# Side-chain replacements in a minibinder against ribosome-binding factor A

The target was ribosome-binding factor A from *Arthrobacter*.

Target sequence: MADSARAAKLAQRIKVVVAEALRRTVKDPRVDGITVTDARVTNDLQHATVYYTVFGDETAQSEAKIGLERAKGVLRAEVGKNITVRLTPTLEFVADVIPENASNLEALLRVAKERDAKLAELSAGAEFAGEADPYKKDEEDAE

Starting binder sequence: SLENLRFQRERAIEYLERAYLARSLFRRQGGKEELAEVEKIIREFRKNSKKPLEEEIRELERELNQ

A model of the two together, with the target as the first chain:
């Protein structure tokens, strides 16, 4: 059996266990706004990365990081209780760049694509002269 | 780790590309309300994630190259 399949299965388990432990076991209020969004485990099953988002401003995000680091031992202990591997992987916490409500974008994109396909049907046989470049990015600096 | 940061960068680029595609499609279609929603998503994403992720990647690369 491929090590990557075992790592993926363990990662899903760790995601669930850490999310539950943050809600029920960790008492630090700094973790209250955390949502676990993803997890990955190395193929040797020794190291796990847990991705999370934080509701709130930059202060809440900084405090969440501190709360996670202080709770790391408790969270790793909870993982060890709830998985079948002999060595519990270490935990690393990384703030996820994808917002927890990414499904909103996917829904909008689906609507846009459905409308675009319908427009293409109505224009069957016409040449596309559009100048849309979906990969062109705005270059304006945020200062 | 550097692999985790690179994975996050790849995810961010894919998310932003999908958002730009939606923006382009709604601009062509005249969907003003949907366009405004997508533009808000893009603005908030770029505000919240771009600078810290890039800084973390650069710092990690300096440590590994030293």
């Amino acid at each position: 059996m491929a090590d990557s399949a075992r790592a993926a299965k363990l990662a899903q388990r760790i995601k669930v266990v850490v999310a539950e432990a943050l809600r029920r076991t960790v008492k630090d209020p700094r973790v209250d706004g955390i949502t676990v969004t993803d997890a990955r485990v190395t193929n040797d099953l020794q190291h796990a990365t847990v991705y999370y988002t934080v509701f709130g401003d930059e202060t809440a995000q900084s405090e969440a990081k501190i709360g996670l680091e202080r709770a790391k031992g408790v969270l790793r202990a909870e993982v060890g209780k709830n998985i079948t591997v002999r060595l519990t992987p270490t935990l690393e916490f990384v703030a996820d760049v994808i917002p927890e409500n990414a499904s909103n974008l996917e829904a909008l994109l689906r609507v846009a694509k459905e409308r675009d396909a319908k427009l293409a049907e109505l224009s069957a046989g016409a040449e596309f002269a559009g100048e849309a470049d979906p990969y062109k990015k705005d270059e304006e600096d945020a200062e | 780790s550097l692999e985790n940061l690179r994975f996050q960068r790849e995810r961010a680029i894919e998310y932003l590309e999908r958002a730009y595609l939606a923006r382009s499609l709604f601009r062509r279609q005249g969907g003003k309300e949907e366009l405004a929603e997508v533009e808000k998503i893009i603005r908030e994403f770029r505000k919240n994630s771009k600078k810290p992720l890039e800084e973390e990647i650069r710092e990690l690369e300096r440590e590994l190259n030293q």

Nothing here was measured; all structures and outcomes are computational predictions.

## 1. F26L

The first candidate carried F26L in binder helix 1, where the phenylalanine had rested against the target's helical residues L108, V111 and A112. It was predicted to match the starting design in binding, so the latter remained the incumbent. Leucine kept only the A112 contact, while binder Q8 gained one with target D96. A smaller hydrophobic side chain apparently sufficed here.

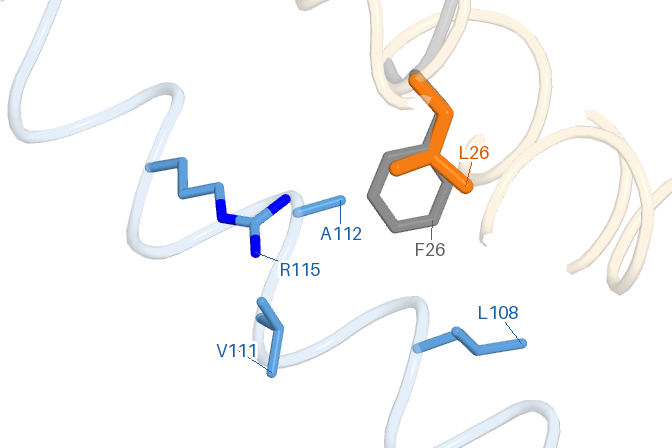
F26L beside target L108, V111, A112 and R115, with the old side chain in gray, the new one in orange and target residues in blue. The close-ups each come from a single predicted structure, whose polar contacts are dashed; the text goes by what most predictions agree on, which may be fewer bonds.

## 2. R11F

R11F replaced a helix 1 arginine that formed salt bridges with target D38 and D96 and lay against I98. The resulting binder was predicted to grip far less firmly than the incumbent and was set aside. No reliable bound arrangement emerged. A rigid, uncharged ring probably fitted poorly beside the acidic side chains.

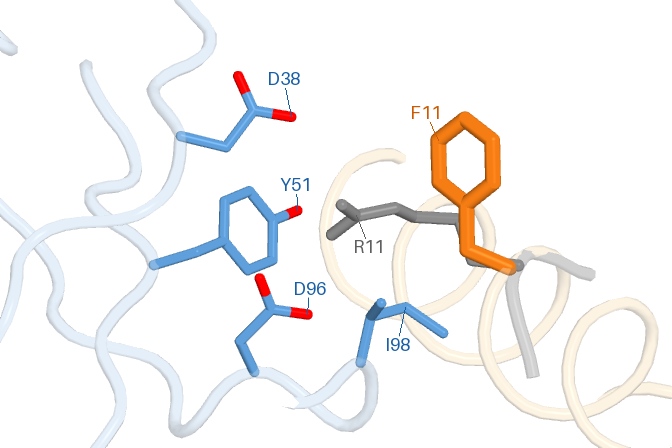
R11F laid onto the earlier design's pose, with target D38, Y51, D96 and I98.

## 3. F26Q

F26Q put a polar amide in place of the ring that contacted target L108, V111 and A112. The replacement was computed to be detrimental to binding and was dropped. The complex could not be modelled with confidence. Since leucine had been tolerated, the likely problem was polarity on a hydrophobic patch rather than loss of the ring itself.

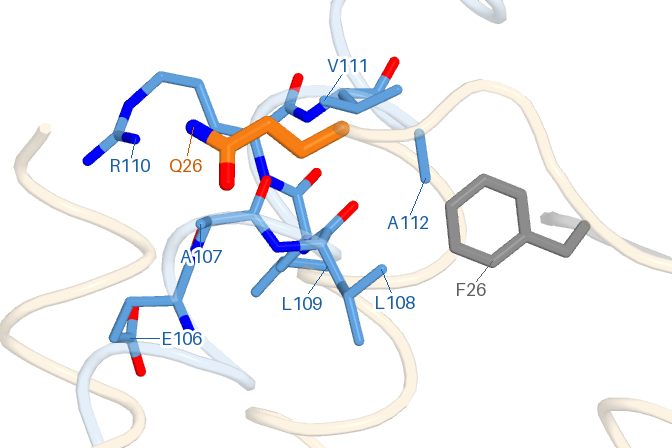
F26Q laid onto the earlier design's pose, with target residues E106 through A112.

## 4. R11V and R18Y

This candidate combined R11V with R18Y in helix 1. Binder R11 had engaged target D38, D96 and I98, while binder R18 had paired with target E106 and touched L109. With both replacements in place, binding was expected to be far worse, and neither was kept. The binder's placement was uncertain. Losing charge pairing at both sites may have mattered, but the replacements could not be judged separately.

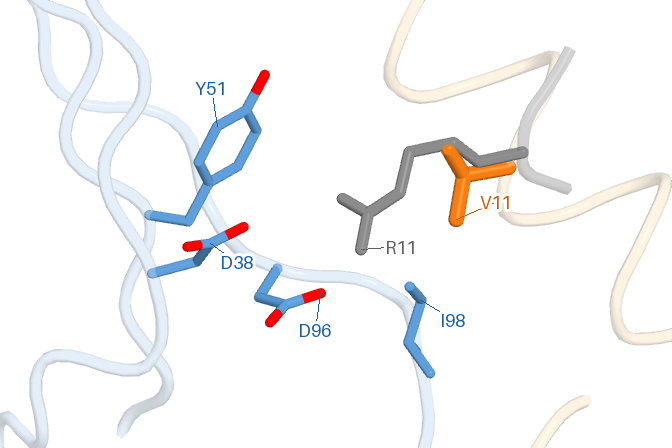
R11V with target D38, Y51, D96 and I98.

## 5. F7M and R11A

F7M replaced a helix 1 ring lying against target R40 and Y51, and R11A removed the arginine paired with target D38 and D96. The candidate roughly matched the incumbent in predicted binding and did not displace it. M7 only grazed target R40, and A11 retained contact with target I98. Binder F45 gained contact with target V97, while binder Q8 lost its hydrogen bond to the target's A95 backbone. The salt bridges thus seemed dispensable in this setting, suggesting that the earlier losses involved more than the charge at position 11, perhaps side-chain shape.

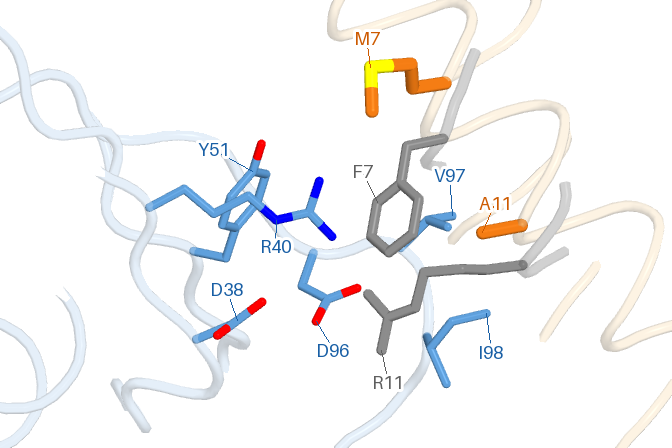
F7M and R11A with target D38, R40, Y51, D96, V97 and I98.

## 6. F7Y and R11K

F7Y added a hydroxyl to the ring beside target R40 and Y51, while R11K changed the basic group facing target D38, D96 and I98. The pair yielded a binder predicted to grip more firmly, and it became the incumbent. Y7 preserved the ring's contacts and also touched and hydrogen-bonded to target D38. K11 kept the arginine's salt bridges and packing. The added hydrogen bond was a plausible benefit, although this comparison alone could not assign the credit.

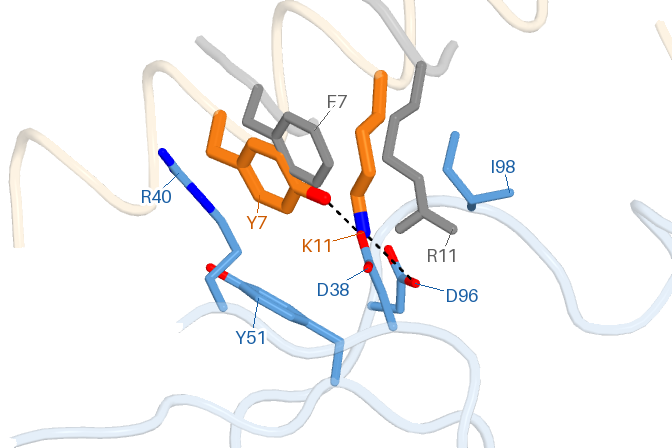
F7Y and R11K with target D38, R40, Y51, D96 and I98.

## 7. A12G

A12G removed a helix 1 methyl group that only brushed target I98. It was computed to be neutral for binding and was not adopted. Glycine lay at the edge of target V97 and I98; binder Q8 gained contact with target V94, and binder F45 lost contact with target P99. The methyl group seemed to contribute little direct packing.

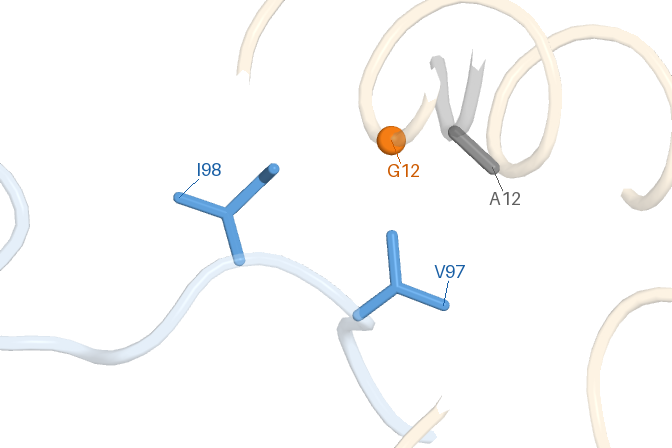
A12G beside target V97 and I98.

## 8. E3D

E3D shortened an acidic side chain near the start of helix 1 that had made only glancing contact with target R40. With aspartate in place, the binder was expected to bind better, and it became the incumbent, retaining Y7 and K11. D3 formed a salt bridge with target R40, the binder shifted, and its K51 paired with target E58. The shorter side chain probably presented the same charge in a more suitable position.

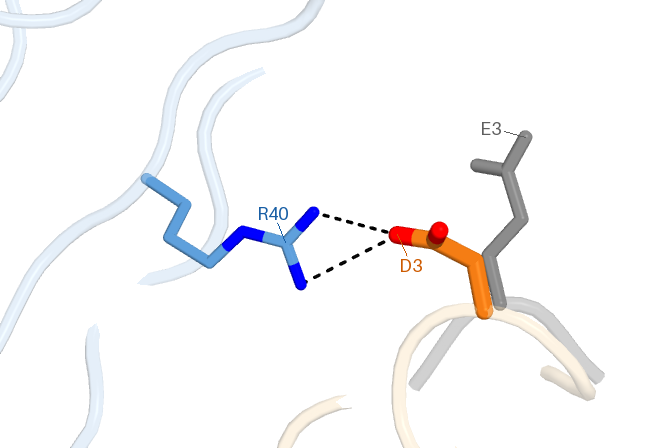
E3D beside target R40.

## 9. A12G

A12G was next applied to the new incumbent, whose alanine lightly touched target V97 and I98. This candidate underperformed the incumbent in predicted binding and was discarded. Glycine made the same marginal contacts, but binder F45 lost its packing against target I98 and P99, and binder K51 its salt bridge to target E58. Glycine can loosen a helix, and the shifted arrangement may have tolerated that less well than the earlier one.

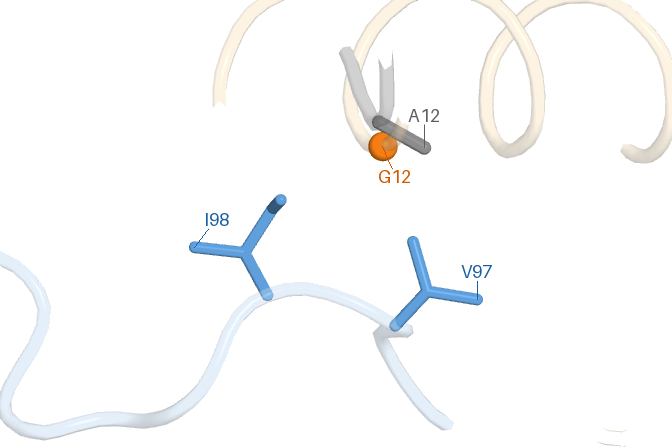
A12G with target V97 and I98.

## 10. E54L

E54L put a hydrophobic side chain in place of a helix 2 glutamate that had no persistent target contact. The resulting binder was predicted to hold the target far less firmly and was rejected. Leucine made no lasting contact either. Binder N4 gained contact with target T49, and binder K51 lost its salt bridge to target E58, but these modest changes did not explain so large a decline.

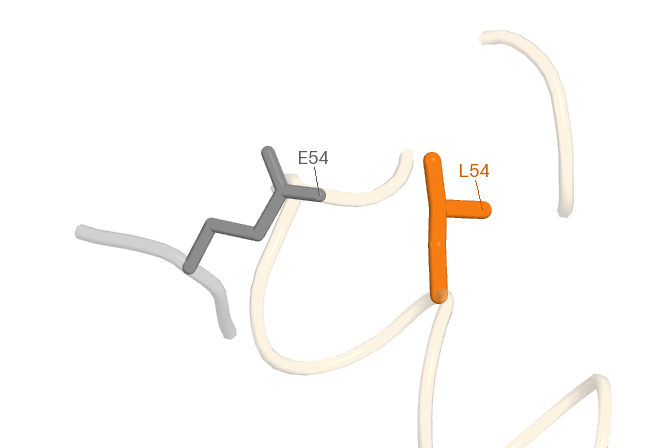
E54L with the old binder laid onto the new pose and no target residue close enough to draw.

## 11. R6Y and E14G

R6Y and E14G replaced charged helix 1 residues, neither in steady contact with the target. Together they were computed to be neutral for binding, and the incumbent stood. Neither new residue engaged the target. Binder E37 and L53 lost their contacts with target L108 and V97, respectively, and binder K51 lost its salt bridge to target E58. That bridge was therefore unlikely to account by itself for the preceding declines.

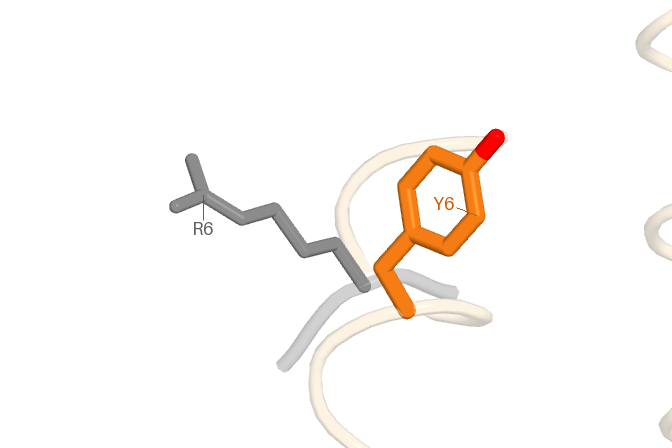
R6Y, with no target residue near enough to draw.

## 12. N4D

N4D introduced a negative charge where a helix 1 asparagine hydrogen-bonded to target Y51 and E92. With it in place, binding was expected to be worse, so asparagine stayed. Aspartate kept the bond to target Y51 and touched T49 but lost the bond to E92; the bridge from binder K51 to target E58 also disappeared. An amide can donate a hydrogen bond to glutamate, whereas the new carboxylate probably repelled it.

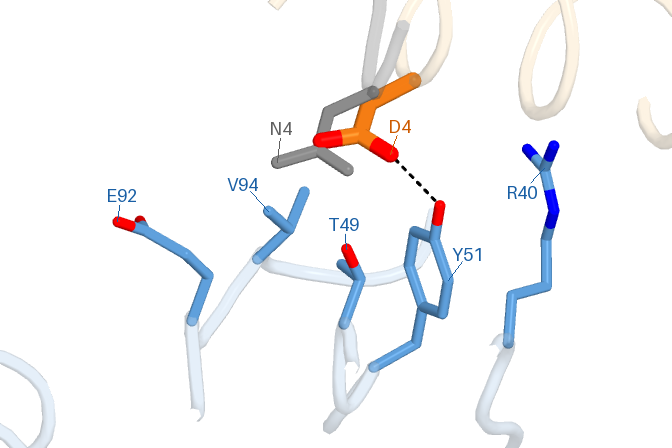
N4D with target R40, T49, Y51, E92 and V94.

## 13. Y7F

Y7F removed the hydroxyl that bonded to target D38 from a ring packed against D38, R40 and Y51. The candidate fell behind the incumbent in predicted binding, and tyrosine was retained. Phenylalanine preserved the packing but not the hydrogen bond, and binder K11 lost its salt bridge to target D38. This reversal isolated a contribution from the hydroxyl, which may also have positioned D38 for the lysine.

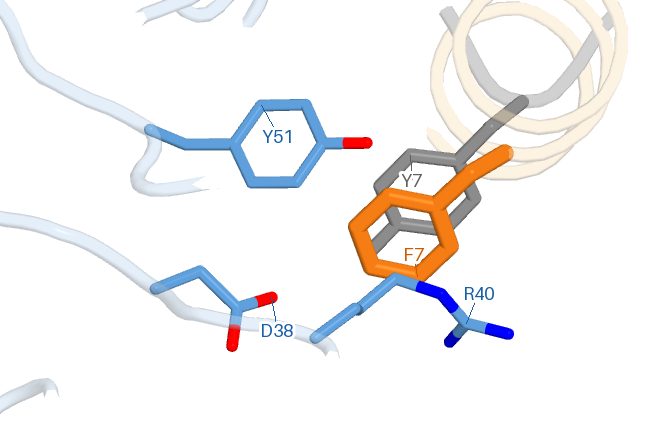
Y7F with target D38, R40 and Y51.

## 14. Q8A

Q8A truncated a helix 1 glutamine that lay against target Y51, D96 and V97 and hydrogen-bonded to the backbone of A95 and V97. It was computed to be highly detrimental to binding and was not kept. Alanine touched only target V97, and the binder moved. Its D3, E37 and F45 lost their interactions with target R40, L108 and I98, respectively. The glutamine probably anchored the binder where the target's strand gave way to a loop.

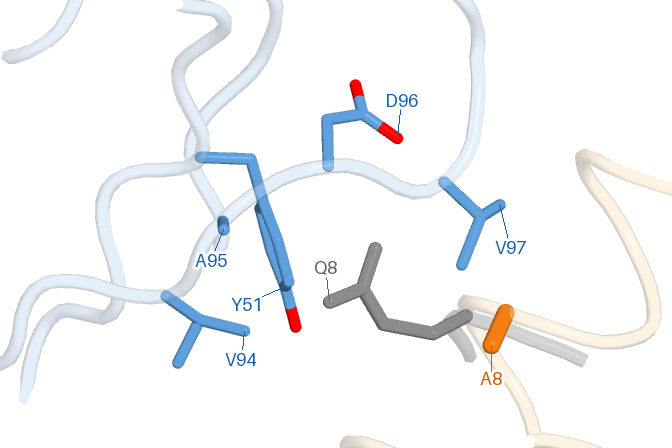
Q8A with target Y51, V94, A95, D96 and V97.

## 15. E14G and Y20F

E14G and Y20F altered helix 1 positions that lacked sustained target contact. With both in place, the binder was expected to bind about as well as the incumbent, which was retained. Neither new residue engaged the target, consistent with these positions lying outside the interface.

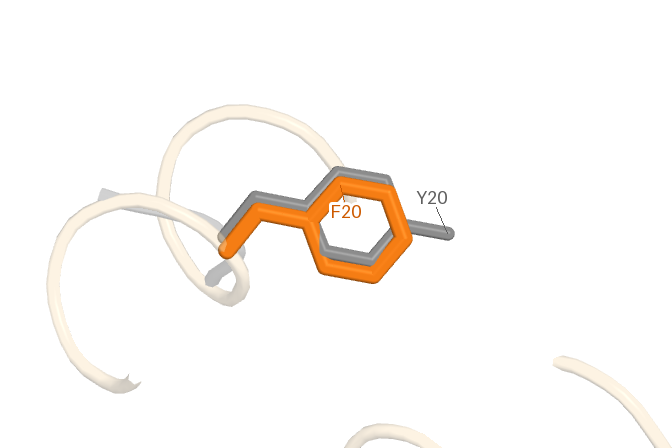
Y20F, with no target residue within drawing range.

## 16. K51Y

K51Y replaced the helix 2 lysine that lay against target E58 and formed a salt bridge with it. The candidate was level with the incumbent in predicted binding and was not adopted. The binder shifted, its new tyrosine met target V97, and its F45 lost contact with target I98. Either the new packing offset the losses or the lost contacts had contributed little.

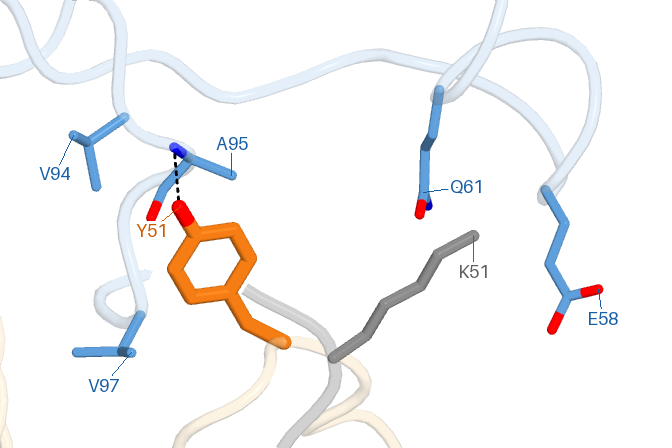
Binder K51Y with target E58, Q61, V94, A95 and V97.

## 17. K11R

K11R restored arginine where lysine paired with target D38 and D96 and touched I98. This yielded a binder predicted to grip less firmly, so lysine stayed. Arginine retained target D96 and I98 but not the bridge to D38. Binder N4 lost its hydrogen bond to target Y51 and gained contact with T49; the backbone of binder S1 bonded to target E92, and binder K51 lost its bridge to target E58. Alongside binder D3 and Y7, lysine's smaller charged group apparently fitted better.

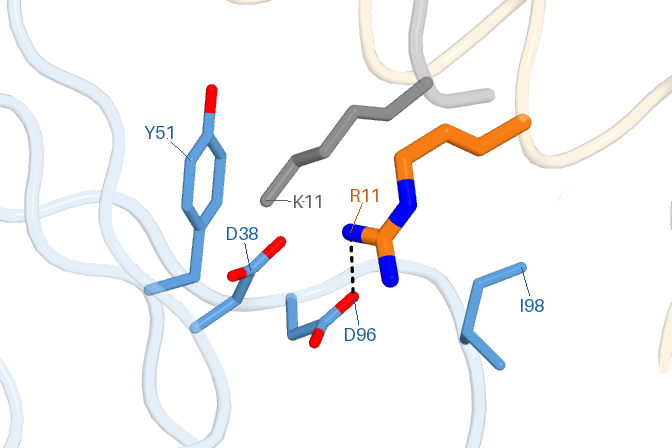
K11R with target D38, Y51, D96 and I98.

## 18. A22L

A22L enlarged a helix 1 alanine that sat against target L109. The replacement was computed to be severely detrimental to binding and was rejected. No dependable model of the complex was obtained. The binder and target helices probably approached too closely here to accommodate leucine.

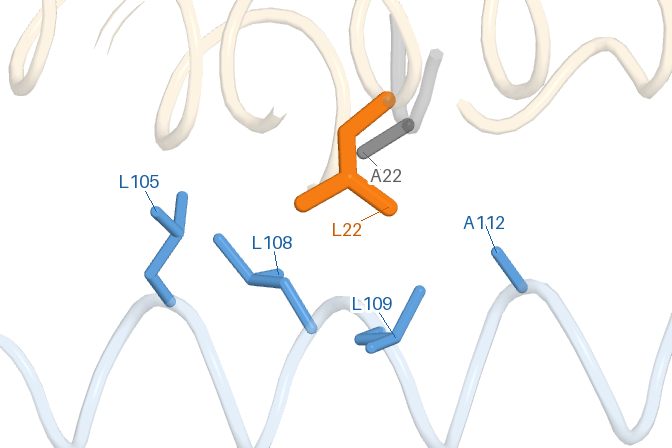
A22L with target L105, L108, L109 and A112.

## The final design and the target's preferences

The best design was candidate 8, carrying E3D, F7Y and R11K. It was predicted to bind far better than the starting design, and its interface was modelled with confidence.

Final binder sequence: SLDNLRYQREKAIEYLERAYLARSLFRRQGGKEELAEVEKIIREFRKNSKKPLEEEIRELERELNQ

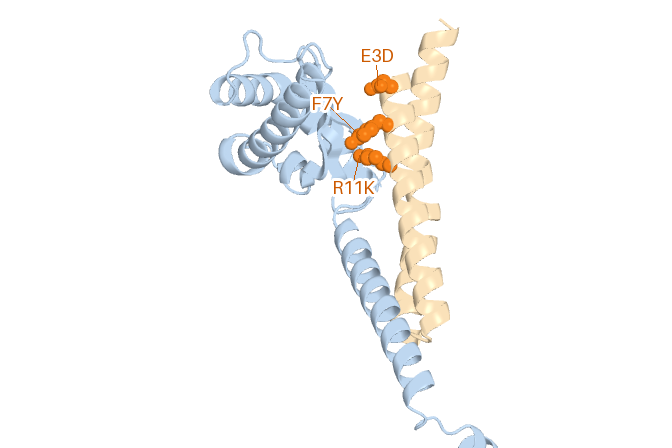
The final complex, with the target in pale blue, the binder in pale orange and side chains that differ from the start as orange spheres.

Against the target's strands and adjoining loop, the predictions favored precisely placed polar groups early in binder helix 1. These were aspartate at position 3 for target R40, asparagine at 4 for target Y51 and E92, tyrosine at 7 for target D38, glutamine at 8 for the target's A95 and V97 backbone, and lysine at 11 for target D38 and D96. Even conservative exchanges mattered here.

Along the target helix bearing L105, L108, L109 and A112, the predictions favored a close hydrophobic fit, with a small residue at binder position 22 and phenylalanine or leucine at 26. Binder Y15, L25 and F45 supplied further packing, and binder R28 and E34 paired with target D116 and R115, respectively, although none of these was varied.

The predictions argued against an acid at binder position 4, truncation at 8, phenylalanine at 11, bulk at 22 and a polar amide at 26. Positions with little or no target contact were not always free to vary: the paired replacements at 6, 14 and 20 were tolerated, but glycine at 12 and leucine at 54 each weakened the final design's predicted binding.